# Minibinder variants against glutamyl-tRNA amidotransferase

The target was a bacterial glutamyl-tRNA amidotransferase.

Target sequence: MKAAMKGGDRPTVSALRLLLSAVHYEEIKQRGELSADEILRTIATLCKQRQEAIEYFSKGGRADLLRQEEAELAALRRFLPEALGEEEVRALIRGSIEEVGAKGLQDLGSVMKRLMPKVAGRSEGKRVSELVKEMLRGA

Starting binder: SDGLTEEDFQAGKRLLRKIAREAKEKSRDPSLSAAERRRAVEQALRAIELLIELLSQYAREQGREDEFRRFLRSLQ

Computed backbone of the complex, before any changes:
């Protein structure tokens, strides 16, 4: 049997250590274990921090640091749930629109506030925002 | 140095147990649709497989494969 497990590659080990450290830190702060949902939120936050660093280094022309951040981001994403499909996102948007009683684009902020916790780490905020605008205009 | 520490291993096992438990709970949640239950299980399995891969490598390096195997059985 082939035992070629690839779990020891550097970006993946680094991502796991980063995640475990962040979880440990949060558990100390709240004096209690994180729930699975809180762990997923922690992973999403780590991903967001990498995305911000990528934008920063991209503007600064530091290709070496950019590549490192991209590798860690990709590795962290392996721990996240698979991204929501478009139909799943649209269903969540419909639910959030209904919950806040949204009537049009003036309600975008309220819809996004209700929706973003439901999609964090599973869809891009900009893509989600554009879909919400589309659906509020079509209402 | 280049890999997981003992603290990482213990924290990783707690994380793995937590994810497995919550996936099992969601798979039985009557307030979720069948599709939602399947999705929760599938999403958790990705993280579970990756964690098992990394933690088993550490256990193998430390000669603790039987210990880790017993831990995995406790999740079922």
């Amino acid at each position: 049997m082939k035992a070629a497990m690839k779990g020891g590659d550097r970006p993946t080990v680094s991502a796991l250590r980063l995640l475990l450290s962040a979880v440990h830190y949060e558990e100390i702060k709240q004096r209690g274990e994180l729930s699975a949902d809180e762990i997923l939120r922690t992973i999403a936050t780590l991903c967001k921090q990498r995305q911000e660093a990528i934008e920063y280094f991209s503007k600064g022309g530091r290709a070496d640091l950019l590549r490192q951040e991209e590798a860690e981001l990709a590795a962290l994403r392996r721990f996240l749930p698979e991204a929501l499909g478009e139909e799943e996102v649209r269903a969540l948007i419909r639910g959030s629109i209904e919950e806040v009683g949204a009537k049009g684009l003036q309600d975008l902020g309220s819809v996004m506030k209700r929706l973003m916790p439901k999609v964090a780490g599973r869809s891009e905020g900009k893509r989600v925002s554009e879909l919400v605008k589309e659906m509020l205009r079509g209402a | 140095s280049d890999g997981l520490t003992e603290e990482d291993f213990q924290a990783g096992k707690r994380l793995l147990r937590k994810i497995a438990r919550e996936a099992k709970e969601k798979s039985r949640d009557p307030s979720l649709s069948a599709a939602e239950r399947r999705r929760a299980v599938e999403q958790a399995l990705r993280a579970i497989e990756l964690l098992i891969e990394l933690l088993s490598q550490y256990a193998r390096e430390q000669g603790r494969e039987d210990e880790f195997r017993r831990f995995l059985r406790s999740l079922q």

All structures and effects on binding here were computed, and none has been tested experimentally.

## Helix 2 and the N-terminal loop

R46E, in helix 2 of the binder, was predicted to leave binding about the same. R46 had formed a salt bridge with target E82 and a hydrogen bond to the backbone of target L80, whereas glutamate only grazed that stretch. Those polar contacts apparently added little, although a new contact between binder D2 and target R10 may have compensated. The starting design remained the parent, the best design so far and the basis for the next variant.

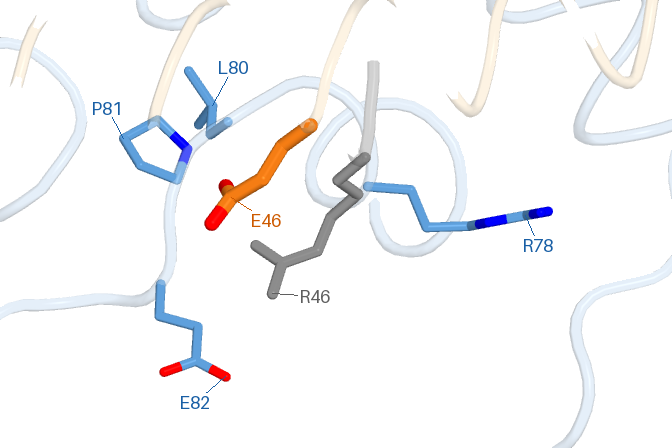
R46E near target R78, L80, P81 and E82, with the old side chain in gray, the new one in orange and target residues in blue. Throughout, dashed lines are the polar contacts of just the one model drawn; only those that persist from model to model count as bonds in the text.

The D2E variant, set against the parent, was an equivalent binder in the model. In the binder's N-terminal loop, D2 had only brushed target R10 and V13, and the longer glutamate brushed V13 alone. Keeping the charge at such a loosely engaged position seemed to change little, and D2 stayed.

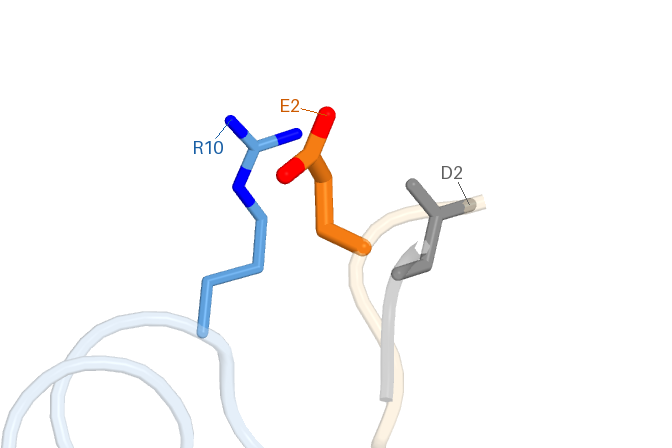
D2E beside target R10.

## Helix 2 from position 50 to 57

With L50K, the binder was predicted to hold the target less firmly. L50 had rested against target R78 and F79, but the lysine variant could not be placed on the target reliably. A long, positive side chain may have been a poor neighbor for R78, though there were no dependable contacts to confirm this. The substitution was dropped.

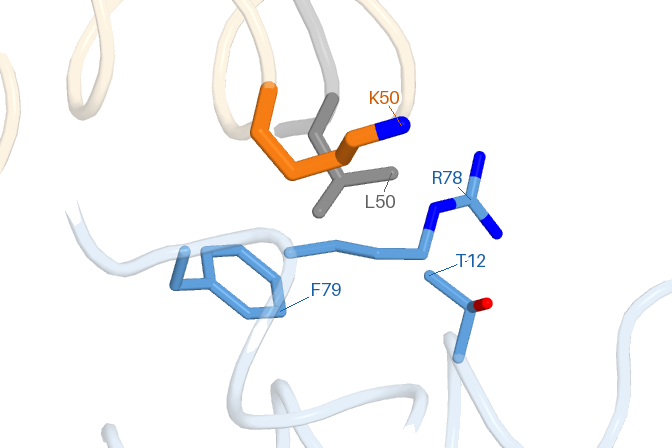
L50K with target T12, R78 and F79.

L50D was evaluated next, and the computed effect was neutral. Aspartate traded leucine's packing for a salt bridge with target R78 and a contact with target T12, and the binder shifted. Binder D2, E7 and R14 gained contacts with target R17, H24 and E27, respectively, while binder L4, D8 and E22 lost interactions with target L16, R17 and A36. The gains and losses appeared to cancel, and the parent was kept.

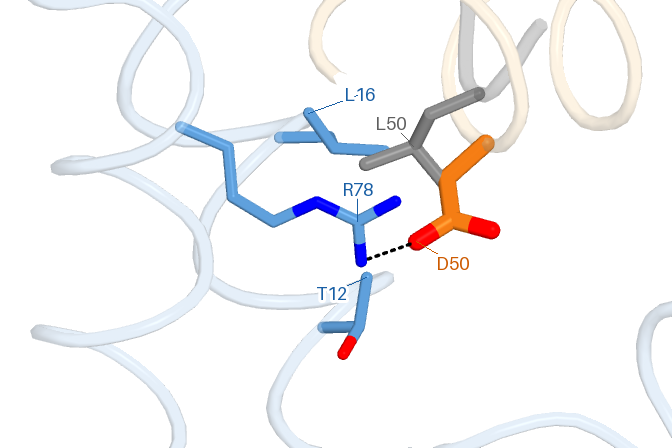
L50D with target T12, L16 and R78, with the old binder superimposed on the new pose.

The model suggested that L50W left affinity lower than before, so it was set aside. As with lysine, no trustworthy binding geometry emerged. Tryptophan is hydrophobic like leucine but much larger, and the space beside target R78 and F79 may have suited only more compact side chains.

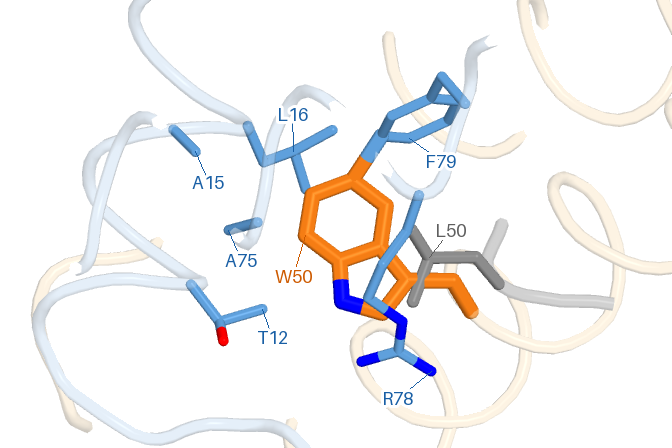
L50W among target T12, A15, L16, A75, R78 and F79.

L54I was expected to improve binding. Isoleucine preserved leucine's contacts with target T12 and L16 and also reached target G7. Elsewhere, binder E53 gained a salt bridge with target R78, while binder L4 lost its packing against target L16. Moving the side chain's branch closer to the backbone may have given a better fit at the same size and hydrophobicity. This variant became the parent.

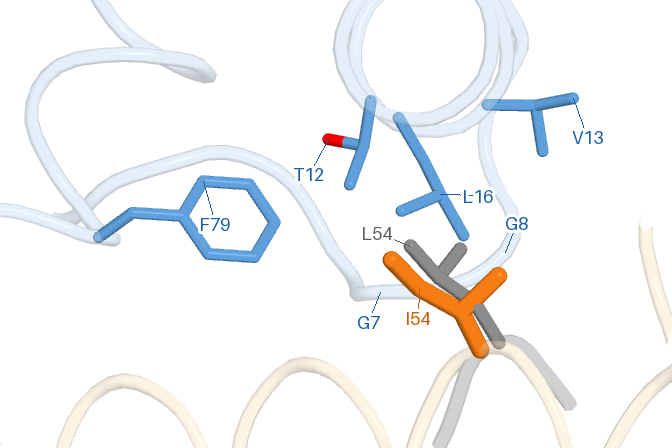
L54I among target G7, G8, T12, V13, L16 and F79.

Compared with that parent, the Q57I variant was a weaker predicted binder. Glutamine had made glancing contact with target G7 and G8, and isoleucine skimmed only G8, while binder G3 gained a backbone hydrogen bond to target R17. These small changes did not explain the decline. Q57 was retained.

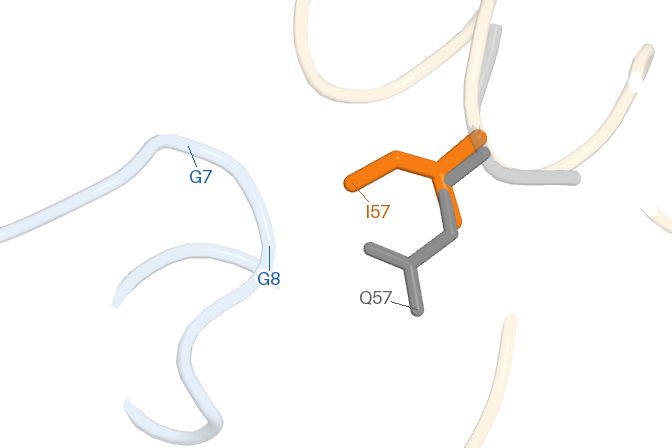
Q57I beside target G7 and G8.

## The face of helix 1

With L15F, the modeled binder held the target far less firmly. Both side chains lay against the hydrophobic patch formed by target L19, L20 and I39, but the variant lost the salt bridge between binder E53 and target R78. The rigid ring may have been too bulky for the patch, disturbing how the other helix sat. Leucine stayed.

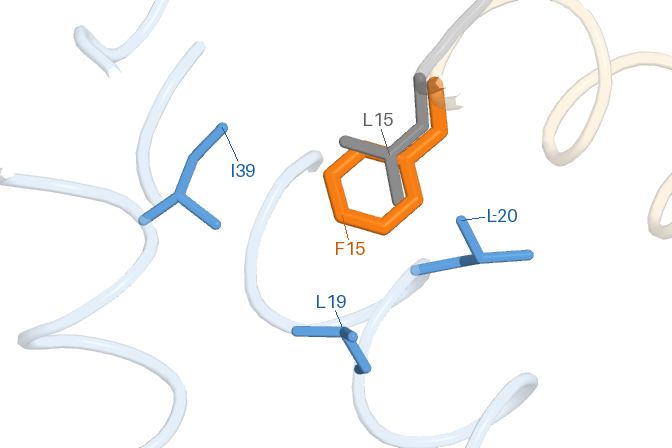
L15F against target L19, L20 and I39.

For A11E, the predicted effect on binding was favorable. Glutamate touched target L20 as alanine had, and the gains appeared nearby: binder D8 packed against target L20, binder L4 returned to target L16, and the backbone of binder G3 hydrogen-bonded to target R17. A salt bridge between binder K18 and target E27 was lost. The benefit may have come from better seating of the binder's N-terminal end, since E11 formed no salt bridge with the target. A11E joined L54I in the parent.

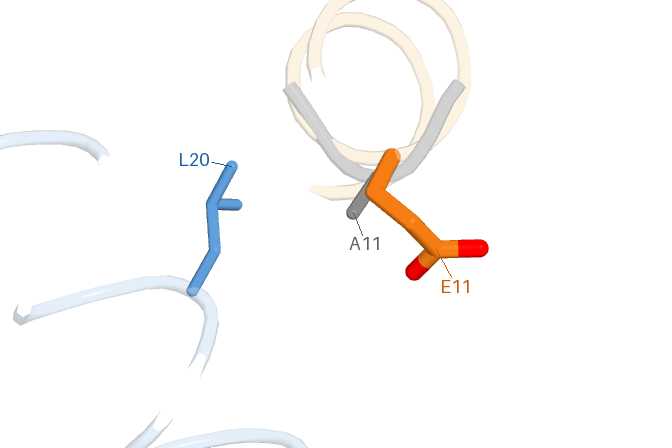
A11E beside target L20.

According to the model, K26E left affinity about where it was. The substitution replaced a salt bridge to target D37 with two negative charges close together, and binder Q43 lost its packing against target P81. Tolerance of this reversal suggested that the pair contributed little, as is common for salt bridges exposed to water. K26E was not carried forward.

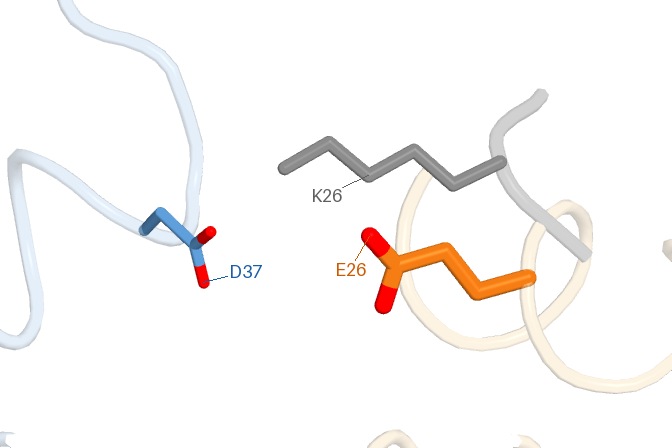
K26E beside target D37.

## Helix 2 around target F79

L50P was predicted to have little effect on binding. Proline lay against target R78 and F79 just as leucine had, although packing was lost between binder D8 and target R17 and between binder L15 and target I39. Proline usually strains a helix, but its tolerance here fitted the idea that position 50 accepted compact side chains more readily than long or bulky ones. The parent kept L50.

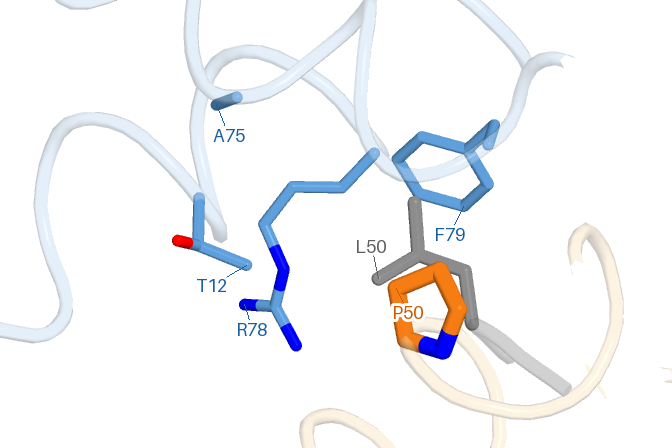
L50P with target T12, A75, R78 and F79.

The R46I variant was computed to bind about as well as the parent. In this background, R46 packed against target L80 and P81, and isoleucine extended that contact to F79. The added hydrophobic contact may have been offset by the loss of binder G3's hydrogen bond to target R17 and binder I19's contact with target I39. The parent was unchanged.

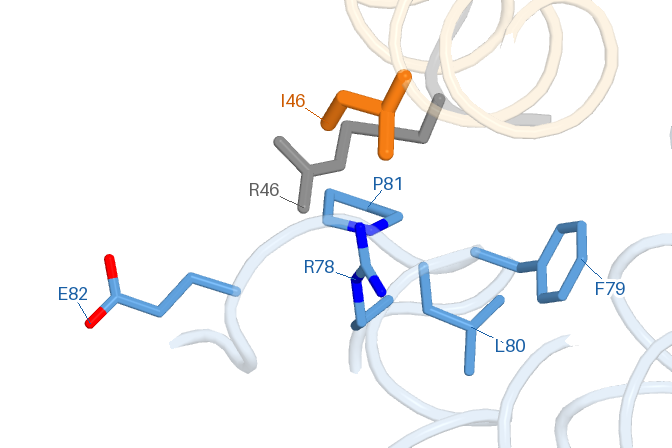
R46I along target R78, F79, L80, P81 and E82.

## Helix 1 around target A36 and I39

With E22A, the binder's predicted hold on the target was far weaker. E22 had packed against target A36 and hydrogen-bonded to its backbone, whereas alanine scarcely reached it. A36 lies at the start of a target helix, where free backbone NH groups make good partners for a carboxylate, so E22 probably served as a cap. A new salt bridge between binder R39 and target E88 did not make up the loss, and E22 was kept.

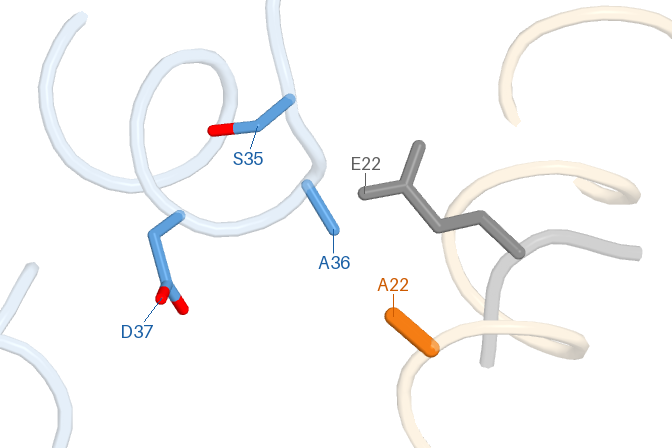
E22A near target S35, A36 and D37.

L15F was evaluated again, now with A11E present, and the prediction was strongly unfavorable. Leucine had contacted target L19, L20, V23 and I39, and phenylalanine lost V23 despite its larger size. Binder L4, D8 and K18 also lost packing against target L16, L20 and S35, respectively. New salt bridges from binder K18 and R21 to target E27 and E33 did not rescue the variant, which was discarded. Large declines in both backgrounds pointed to a shape requirement at position 15.

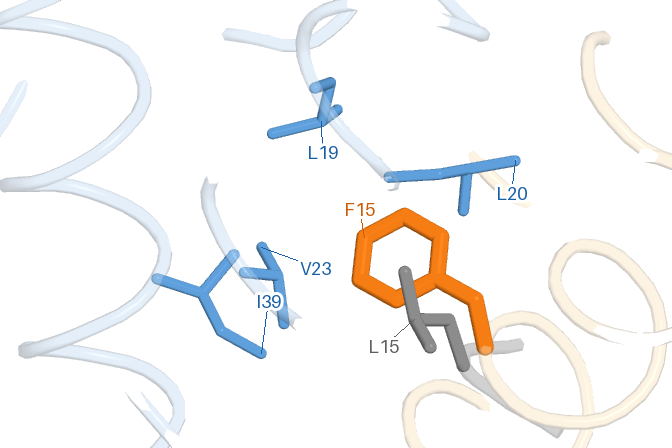
L15F against target L19, L20, V23 and I39.

## Loop contacts on target and binder

The model indicated that Q43L, in helix 2, left affinity essentially unchanged. Glutamine had touched target P81 and hydrogen-bonded to the backbone of target A120. Leucine kept the P81 contact and replaced the hydrogen bond with packing against target G121 and R122. This looked like an even trade, and it was not adopted.

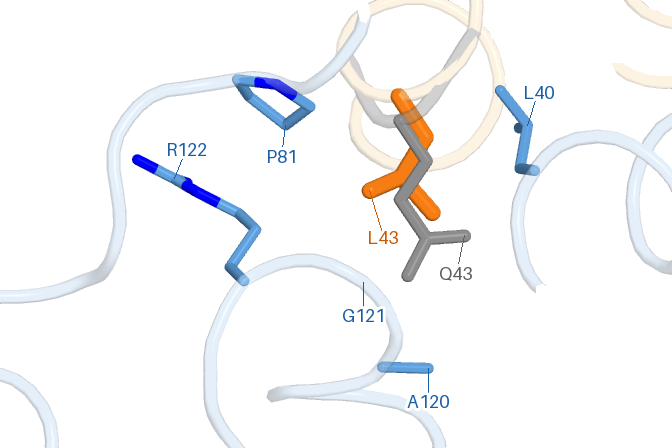
Q43L among target L40, P81, A120, G121 and R122.

L4F, in the binder's N-terminal loop, was expected to compromise binding. Phenylalanine met the same target residues as leucine, V13, L16 and R17, while binder I19 lost contact with target I39. The ring found no new partner, and accommodating it may have nudged helix 1. L4 was retained.

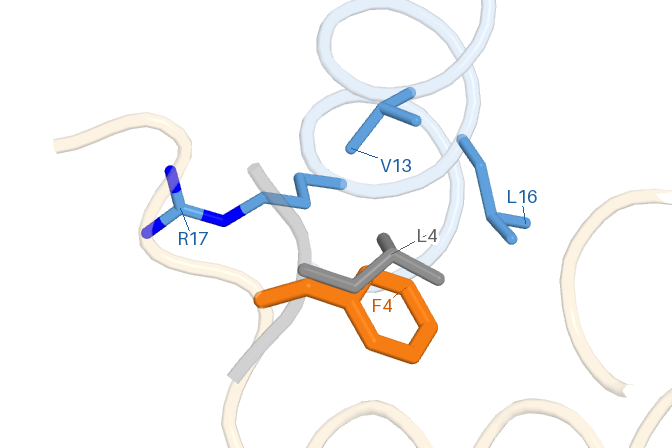
L4F against target V13, L16 and R17.

The R46P variant, set against the parent, was a stronger predicted binder. Proline in helix 2 packed against target L80 and P81 as arginine had, and binder Q43 lost its packing against P81, so the contacts did not account for the gain. Because glutamate and isoleucine had both been neutral here, removing the positive charge was unlikely to be enough, and proline's ring or its effect on the backbone may have mattered. R46P was carried forward.

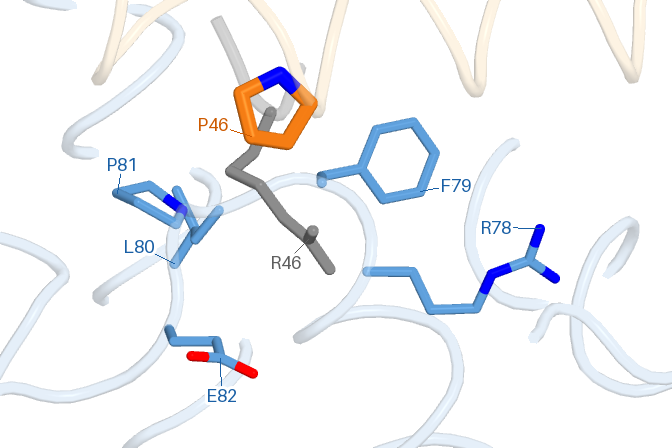
R46P along target R78, F79, L80, P81 and E82.

## The whole interface

The best design combined A11E+R46P+L54I. It had a confidently modeled interface and was predicted to bind far better than the starting design.

Final binder: SDGLTEEDFQEGKRLLRKIAREAKEKSRDPSLSAAERRRAVEQALPAIELLIEILSQYAREQGREDEFRRFLRSLQ

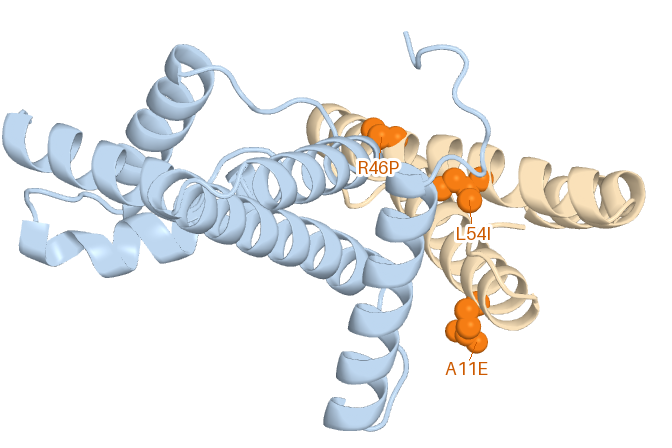
The final complex, with the target in pale blue, the binder in pale orange and the side chains of A11E+R46P+L54I as orange spheres.

On helix 1 of the binder, the predictions most strongly favored keeping leucine at 15, against target L19, L20, V23 and I39, and glutamate at 22, hydrogen-bonded to the backbone of target A36. They also preferred glutamate to alanine at 11, beside target L20, and leucine to phenylalanine at loop position 4, against target V13 and L16.

On helix 2, they favored isoleucine at 54, against target T12 and L16, and proline at 46, against target L80 and P81. Position 50, facing target R78 and F79, accepted leucine, proline or aspartate, and glutamine did better than isoleucine at 57. The substitutions tried at binder positions 2, 26 and 43 made little difference.

The changes to avoid, by these predictions, were phenylalanine at 4 or 15, lysine or tryptophan at 50, and alanine at 22. Overall, the models favored well-fitted aliphatic side chains and a hydrogen bond to the target's backbone at A36 over extra bulk or additional salt bridges.